Mutating a nanobody against an MJ1316 domain protein

The target is the MJ1316 RNA cyclic group end recognition domain-containing protein from Glomeromycetes, possibly a single domain of it: MSKVQRLKPAHKIYERLLWDQDCISGANFVIGYEDRFLGIMEATREEFESEEIPFHRVRYFKDVETGQHIWDREKRIDLITRIVL

The starting binder is a 117-residue nanobody: EVQLVESGGGLVQTGGSLRLSCTASGSNIKYYDLGWYRQVPGTQYELVAGITPLGLLFYEDSVKGRFTISRDNAKNTLYLQMNSLKPEDTGMYYCAGRLLGSTTNSWGQGTQVTVSS

Co-folded model of the target and the binder:
């Protein structure tokens, strides 16, 4: 019997990116979020927090250097939980 | 480079309270992600509570409602108020800081918290 792994919610991923010592070093990421009128927008970490963008609008976290989505809601990508080298 | 020194640990009975302090020198903590971590011996550190430069707060689920993280930028000090302590809260507590935009964490030496039944 197999188990289906649920995608972790955006607020837990954000928490891991900030505080998990085993996460991607150099936590240099941007937040993709849905704006009701403008579609998908990106914010730096400082902008995300200062504008109080709600986590339920977050669509992805993206590594700035590589452009890779390290978490993506629709594509169901999660690269942070298994990045332990 | 910031230097962090913890204090306020000790032995307390179940249901008791402790207040941990983490005094920083060498840099202003207002520019840091600051956290309290605890270690279960032989396993990973776990975040207990964190605060960002803009004041966003994070708590481990098991401590929500019992622990409060705060900071006093004028005193360059981070605090952890721990109420309703349980034996499961026993461990070594560490203060850690990371300058916003940096990949490097600074760690204190830790302070022991022991909760007896």
């Amino acid at each position: 019997m197999s188990k289906v792994q649920r995608l972790k919610p955006a607020h837990k991923i954000y928490e891991r990116l900030l505080w998990d010592q085993d996460c991607i070093s150099g936590a240099n990421f941007v937040i993709g979020y849905e704006d009701r009128f403008l579609g998908i927008m990106e914010a730096t970490r400082e902008e995300f927090e200062s504008e109080e963008i709600p986590f339920h609008r977050v669509r992805y976290f993206k590594d700035v250097e590589t452009g890779q989505h390290i978490w993506d809601r629709e594509k169901r990508i999660d690269l942070i939980t298994r990045i332990v080298l | 480079e910031v230097q962090l020194v913890e204090s306020g640990g000790g032995l307390v009975q179940t249901g008791g309270s402790l207040r941990l302090s983490c005094t920083a020198s060498g840099s202003n903590i207002k520019y840091y992600d600051l956290g309290w971590y605890r270690q279960v011996p032989g396993t990973q550190y776990e975040l207990v509570a964190g605060i960002t430069p803009l004041g966003l707060l994070f708590y481990e689920d098991s401590v929500k409602g019992r622990f409060t993280i705060s900071r006093d930028n004028a005193k360059n000090t981070l605090y952890l108020q721990m109420n309703s302590l349980k034996p499961e809260d026993t461990g070594m507590y560490y203060c850690a800081g990371r300058l916003l935009g940096s990949t490097t964490n600074s760690w204190g030496q830790g302070t022991q918290v022991t909760v007896s039944s």

The site comprises target helix residues Y14, E15, L17, L18, W19, R45, E46, E49, S50 and F55, and loop residues D20, Q21, C23, G26, A27 and N28. Numbering runs sequentially along each chain, not by an antibody scheme. All structures and outcomes here are computed predictions, untested by experiment. Every mutation is in the binder, and each mutant is made from and compared with the running best, initially the starting sequence.

1. T52Y changes a CDR2 threonine that lies against target E49 and hydrogen-bonds to it. Predicted affinity falls sharply, and the mutant cannot be placed reliably on the target. A tyrosine ring is probably too large for the space where threonine makes its short polar contact.

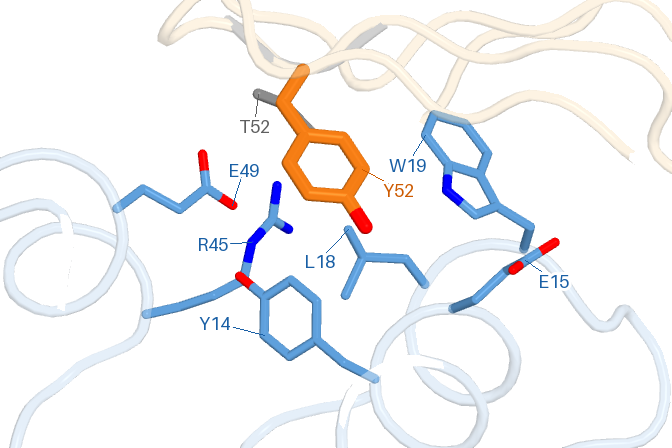
T52Y laid onto the earlier pose near target W19, R45 and E49, with the old side chain gray, the new one orange and target residues blue. Throughout, dashed lines are the polar contacts of just the one model drawn; only those that persist from model to model count as bonds in the text.

2. G101Y adds a side chain to a CDR3 glycine that has no steady contact with the target. The mutant is a better predicted binder and becomes the running best. Y101 rests against target E46 and hydrogen-bonds to it, while binder R98 gains contact with target A27. The gain plausibly comes from putting an unused position to work.

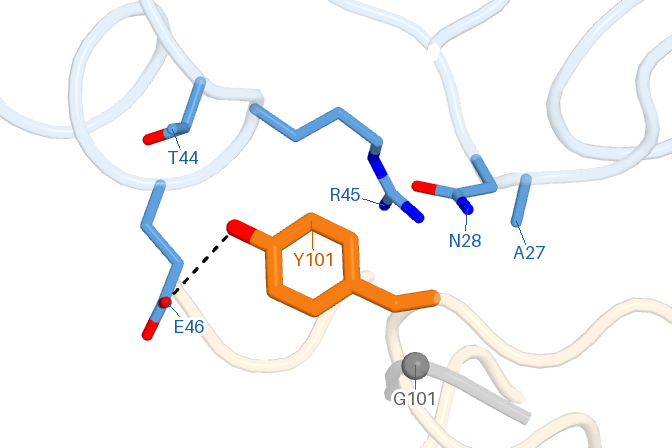
G101Y with target A27, N28, R45 and E46.

3. L100E+S102G alters CDR3, where L100 leans on target E46 and S102 grazes target A27. The pair is expected to reduce affinity greatly. E100 only brushes target R45, G102 makes no lasting contact, and binder Y37 loses its hydrogen bond to target Q21. A carboxylate may be unwelcome near E46, or glycine may loosen the loop; the two effects cannot be separated.

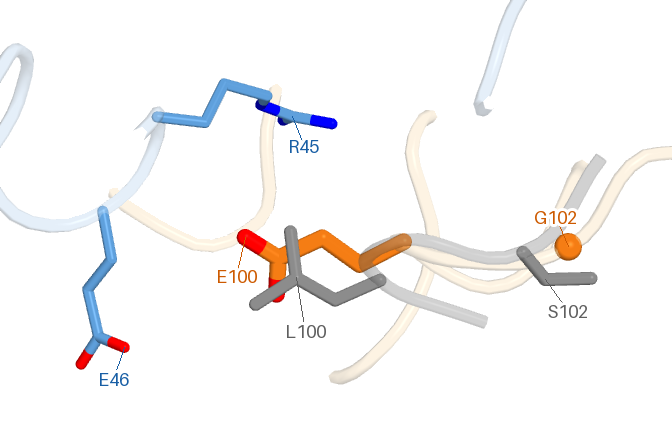
L100E+S102G with target R45 and E46.

4. D33M+L56W replaces a CDR1 aspartate that touches target W19 and forms a salt bridge with target R45, along with a CDR2 leucine beside target E49. The mutant underperforms badly in silico, yielding no dependable model of the complex. Methionine cannot keep the salt bridge and tryptophan may crowd its neighbors, so either could be responsible.

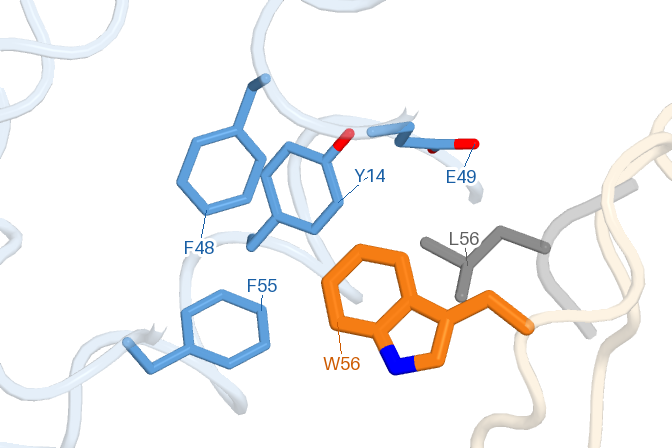
L56W with target Y14, F48, E49 and F55.

5. F58Y adds a hydroxyl to the CDR2 ring that meets target Y14, E15, L18 and W19. The result is a poorer predicted binder. Y58 keeps the other contacts but loses Y14, suggesting that the hydroxyl disturbs the ring's fit in this largely hydrophobic patch.

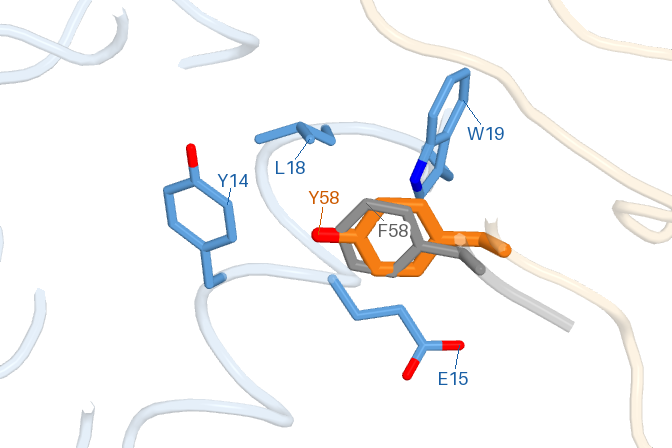
F58Y with target Y14, E15, L18 and W19.

6. D33T puts a neutral, branched residue in place of the aspartate that touches target W19 and pairs with R45. Predicted affinity falls. T33 contacts target L18 and W19 and hydrogen-bonds to R45, while binder F58 loses its contact with L18. A neutral hydrogen bond appears to be an incomplete substitute for the charge pair.

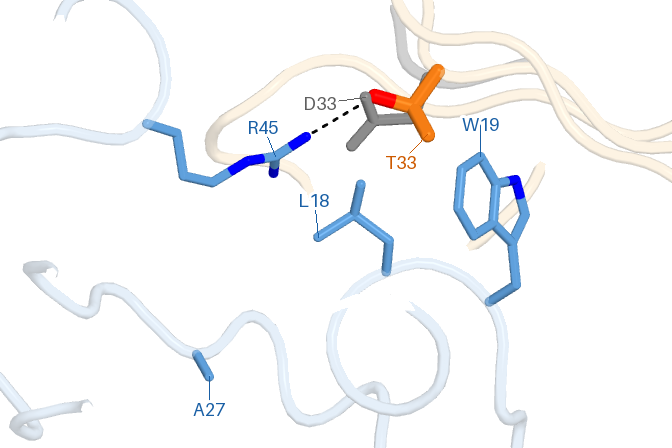
D33T with target L18, W19, A27 and R45.

7. L54I reshapes a CDR2 leucine lying across target E46, E49 and S50. Predicted affinity is essentially unchanged, and the running best keeps leucine. I54 retains E49 and S50, but neither it nor binder Y101 now nestles against E46. The position seems tolerant of a different aliphatic shape.

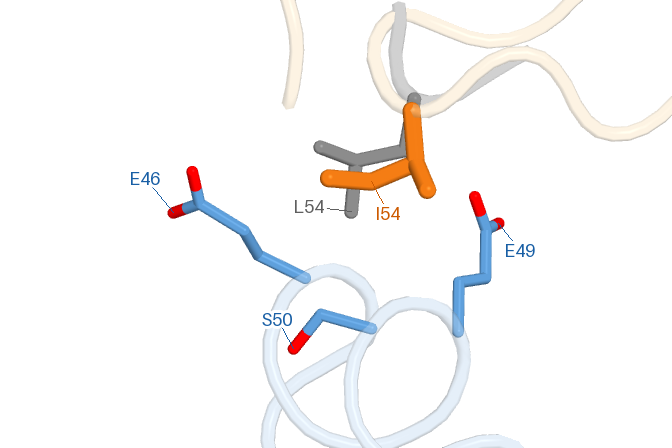
L54I with target E46, E49 and S50.

8. R98Q+L100I changes two CDR3 residues. R98 hydrogen-bonds to the backbone of target L18, touches A27 and sits near the like-charged R45, while L100 contacts target E46. This mutant is a far poorer predicted binder. Q98 merely grazes L18, and I100 lies against R45 instead of E46. The backbone hydrogen bond may be worth more than relief from charge repulsion, although L100I could also contribute.

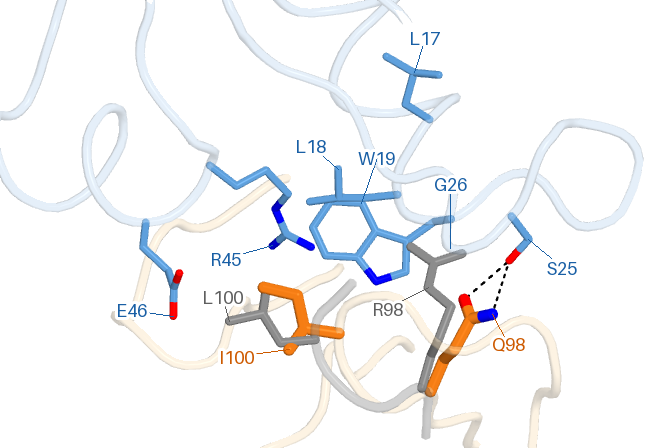
R98Q+L100I with target L17, L18, W19, R45 and E46.

9. G50D introduces a charge at a CDR2 glycine in slight contact with target W19. The mutation is expected to reduce affinity severely, and no trustworthy bound arrangement emerges. Aspartate probably takes up room that the tryptophan needs, and burying a carboxylate there would add to the cost.

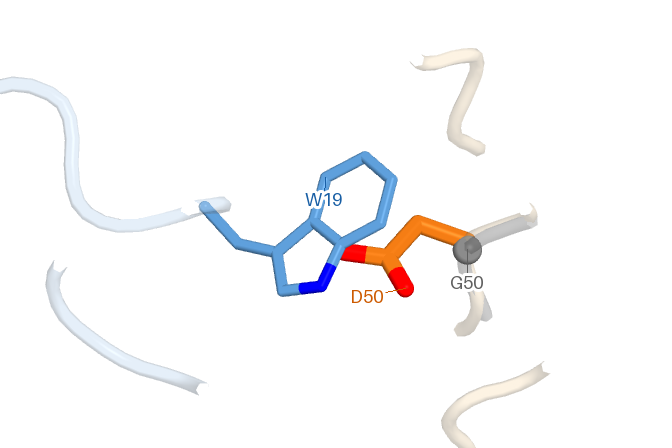
G50D laid onto the earlier pose beside target W19.

10. G35F places an aromatic ring at a CDR1 glycine that also brushes target W19. Predicted affinity falls steeply, with the nanobody's placement left uncertain. The likely explanation is that this glycine, like G50, leaves space for W19, which a phenyl ring would obstruct.

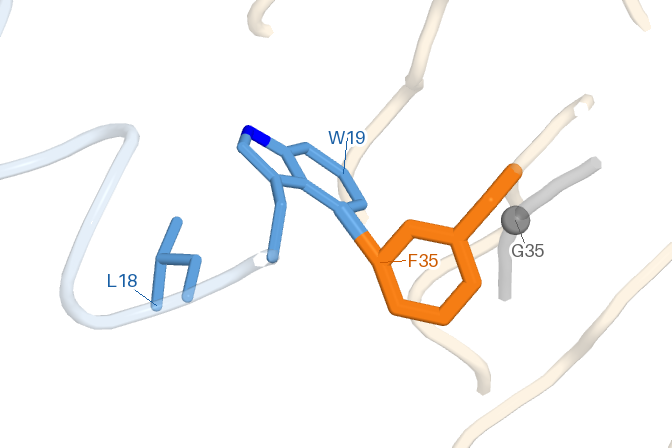
G35F with target L18 and W19.

11. L34I+L56K changes a CDR1 leucine that grazes target W19 and the CDR2 leucine against target E49. The pair outperforms the running best in silico, and both mutations are carried forward. Each new residue keeps its predecessor's contact, and binder R98 is no longer close to target R45. Lysine may suit the acidic surroundings of E49, and repulsion between the arginines may ease, but neither mutation can be credited alone.

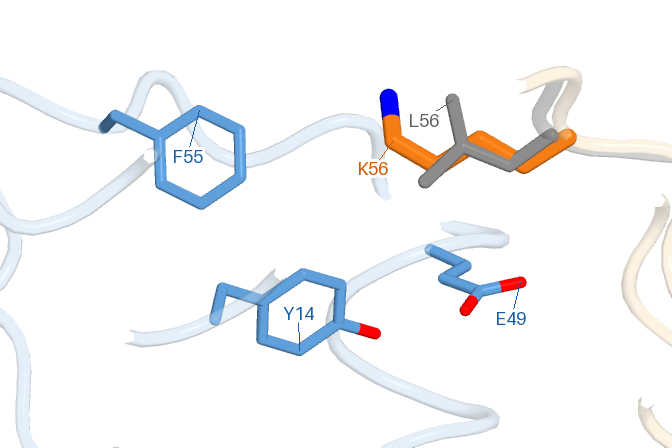
L56K with target Y14, E49 and F55.

12. D33N converts the aspartate beside target W19 and R45 into an amide of similar shape. It is expected to reduce affinity greatly. N33 still touches W19 but has no bond to R45, and the hydrogen bonds from binder Y37 to target Q21 and binder Y101 to target E46 disappear. New contacts between binder L100 and R45 do not compensate. Together with D33T, this points to the negative charge as the useful feature.

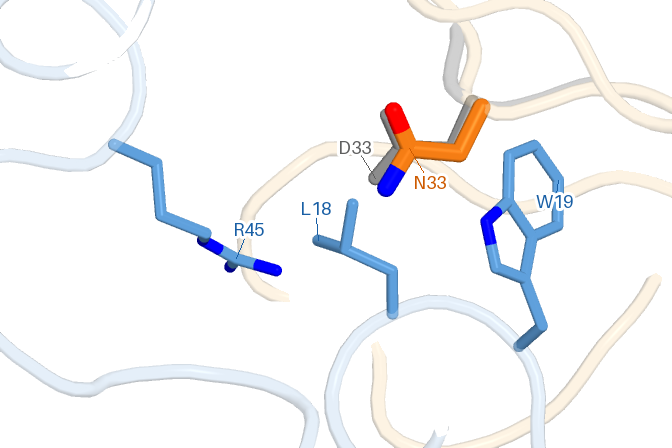
D33N with target L18, W19 and R45.

13. F58S exchanges the ring spanning target Y14, E15, L18 and W19 for a small polar side chain. The mutant underperforms in silico. S58 touches W19 and hydrogen-bonds to it and to E15, while binder K56 takes over the Y14 and L18 contacts and forms a salt bridge with E15. These additions apparently fall short of replacing the phenylalanine's broad nonpolar surface.

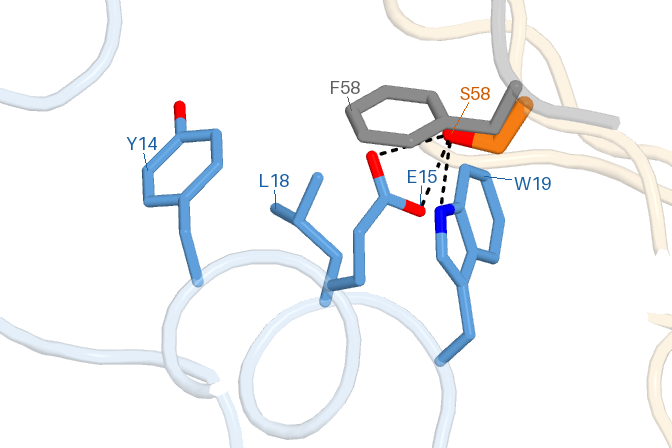
F58S with target Y14, E15, L18 and W19.

14. N105S shortens a CDR3 asparagine that hydrogen-bonds to target Q21. Predicted affinity holds about level, and asparagine stays. S105 makes the same hydrogen bond, which probably explains why either small polar residue serves.

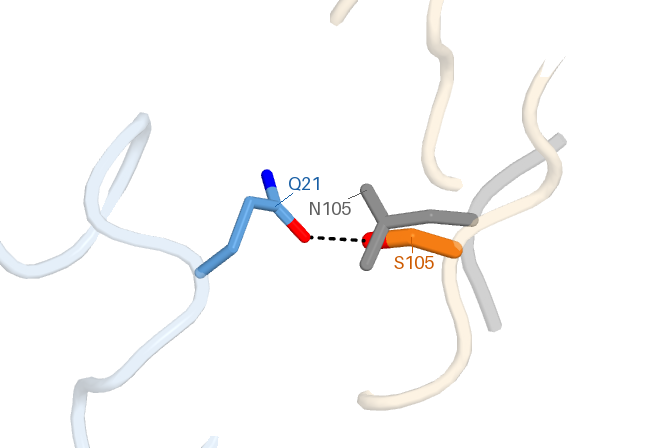
N105S with target Q21.

15. D33R+F58V reverses the charge of the residue that touches target W19 and pairs with R45, and shrinks the ring over target Y14, E15, L18 and W19. Predicted affinity falls drastically, and no credible complex is obtained. Arginine would likely repel R45 and valine would cover less surface. Both ideas fit the single mutants at these positions, though their shares are unknown.

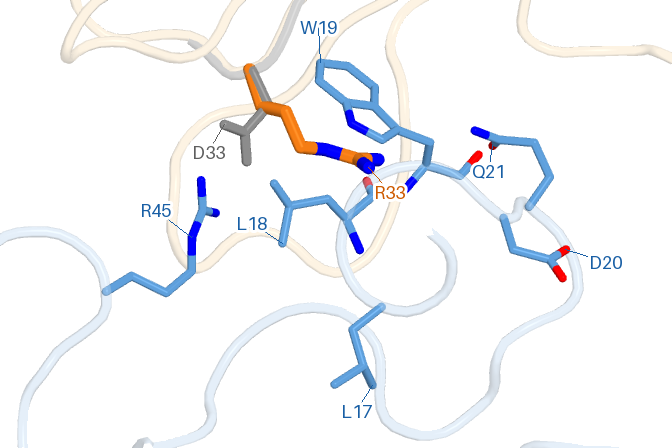
D33R laid onto the earlier pose near target L18, W19, Q21 and R45.

16. L54Y enlarges the CDR2 leucine that now touches target E46 and S50. The mutation is expected to enhance affinity and joins the running best. Y54 spreads over target R45, E46 and E49, although binder L100 loses its contact with E46 and Y101 loses its hydrogen bond to it. A broad ring with a polar tip may cover these long, charged side chains better than either leucine or isoleucine.

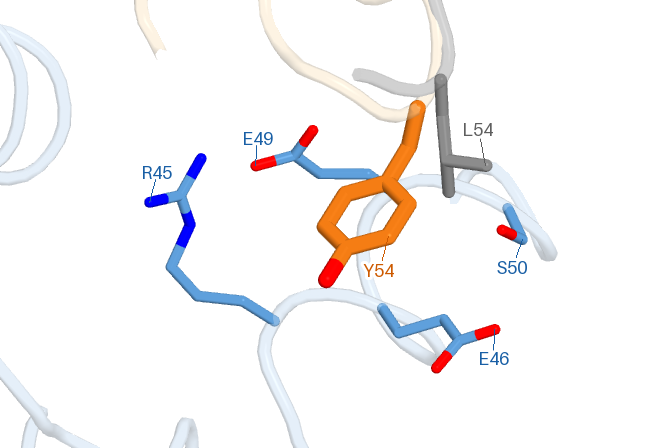
L54Y with target R45, E46, E49 and S50.

The best design overall carries L34I+L54Y+L56K+G101Y and is a much better predicted binder than the start, with a confidently modelled interface: EVQLVESGGGLVQTGGSLRLSCTASGSNIKYYDIGWYRQVPGTQYELVAGITPYGKLFYEDSVKGRFTISRDNAKNTLYLQMNSLKPEDTGMYYCAGRLLYSTTNSWGQGTQVTVSS

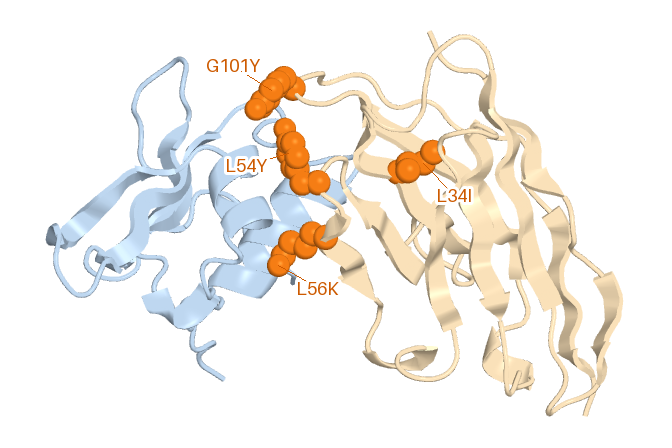
The whole final complex, with the target pale blue, the binder pale orange and side chains that differ from the start shown as orange spheres.

The predictions favor a binder built around target W19, which is contacted by binder D33, F58 and the framework residues Y37 and L47. Position 33 calls for a negative charge to pair with target R45, and position 58 for phenylalanine over target Y14, E15, L18 and W19. Binder R98 is best kept, as in the final model it hydrogen-bonds to the backbone of target L17, L18 and D20. Target Q21 is held by binder Y37, W107 and a small polar residue at 105.

Along the target's charged stretch from R45 to E49, the models favor a compact hydrogen-bonding threonine at binder position 52 and a tyrosine at 54. Lysine at 56, tested only alongside I34, lies against target E49 and F55. Tyrosine is also favored at 101, where it ends up against target N28, so its earlier bond to E46 seems dispensable. The changes to avoid are bulk or charge in place of the glycines at 35 and 50, a large ring at 52, loss of the charge at 33, and polar replacements for F58.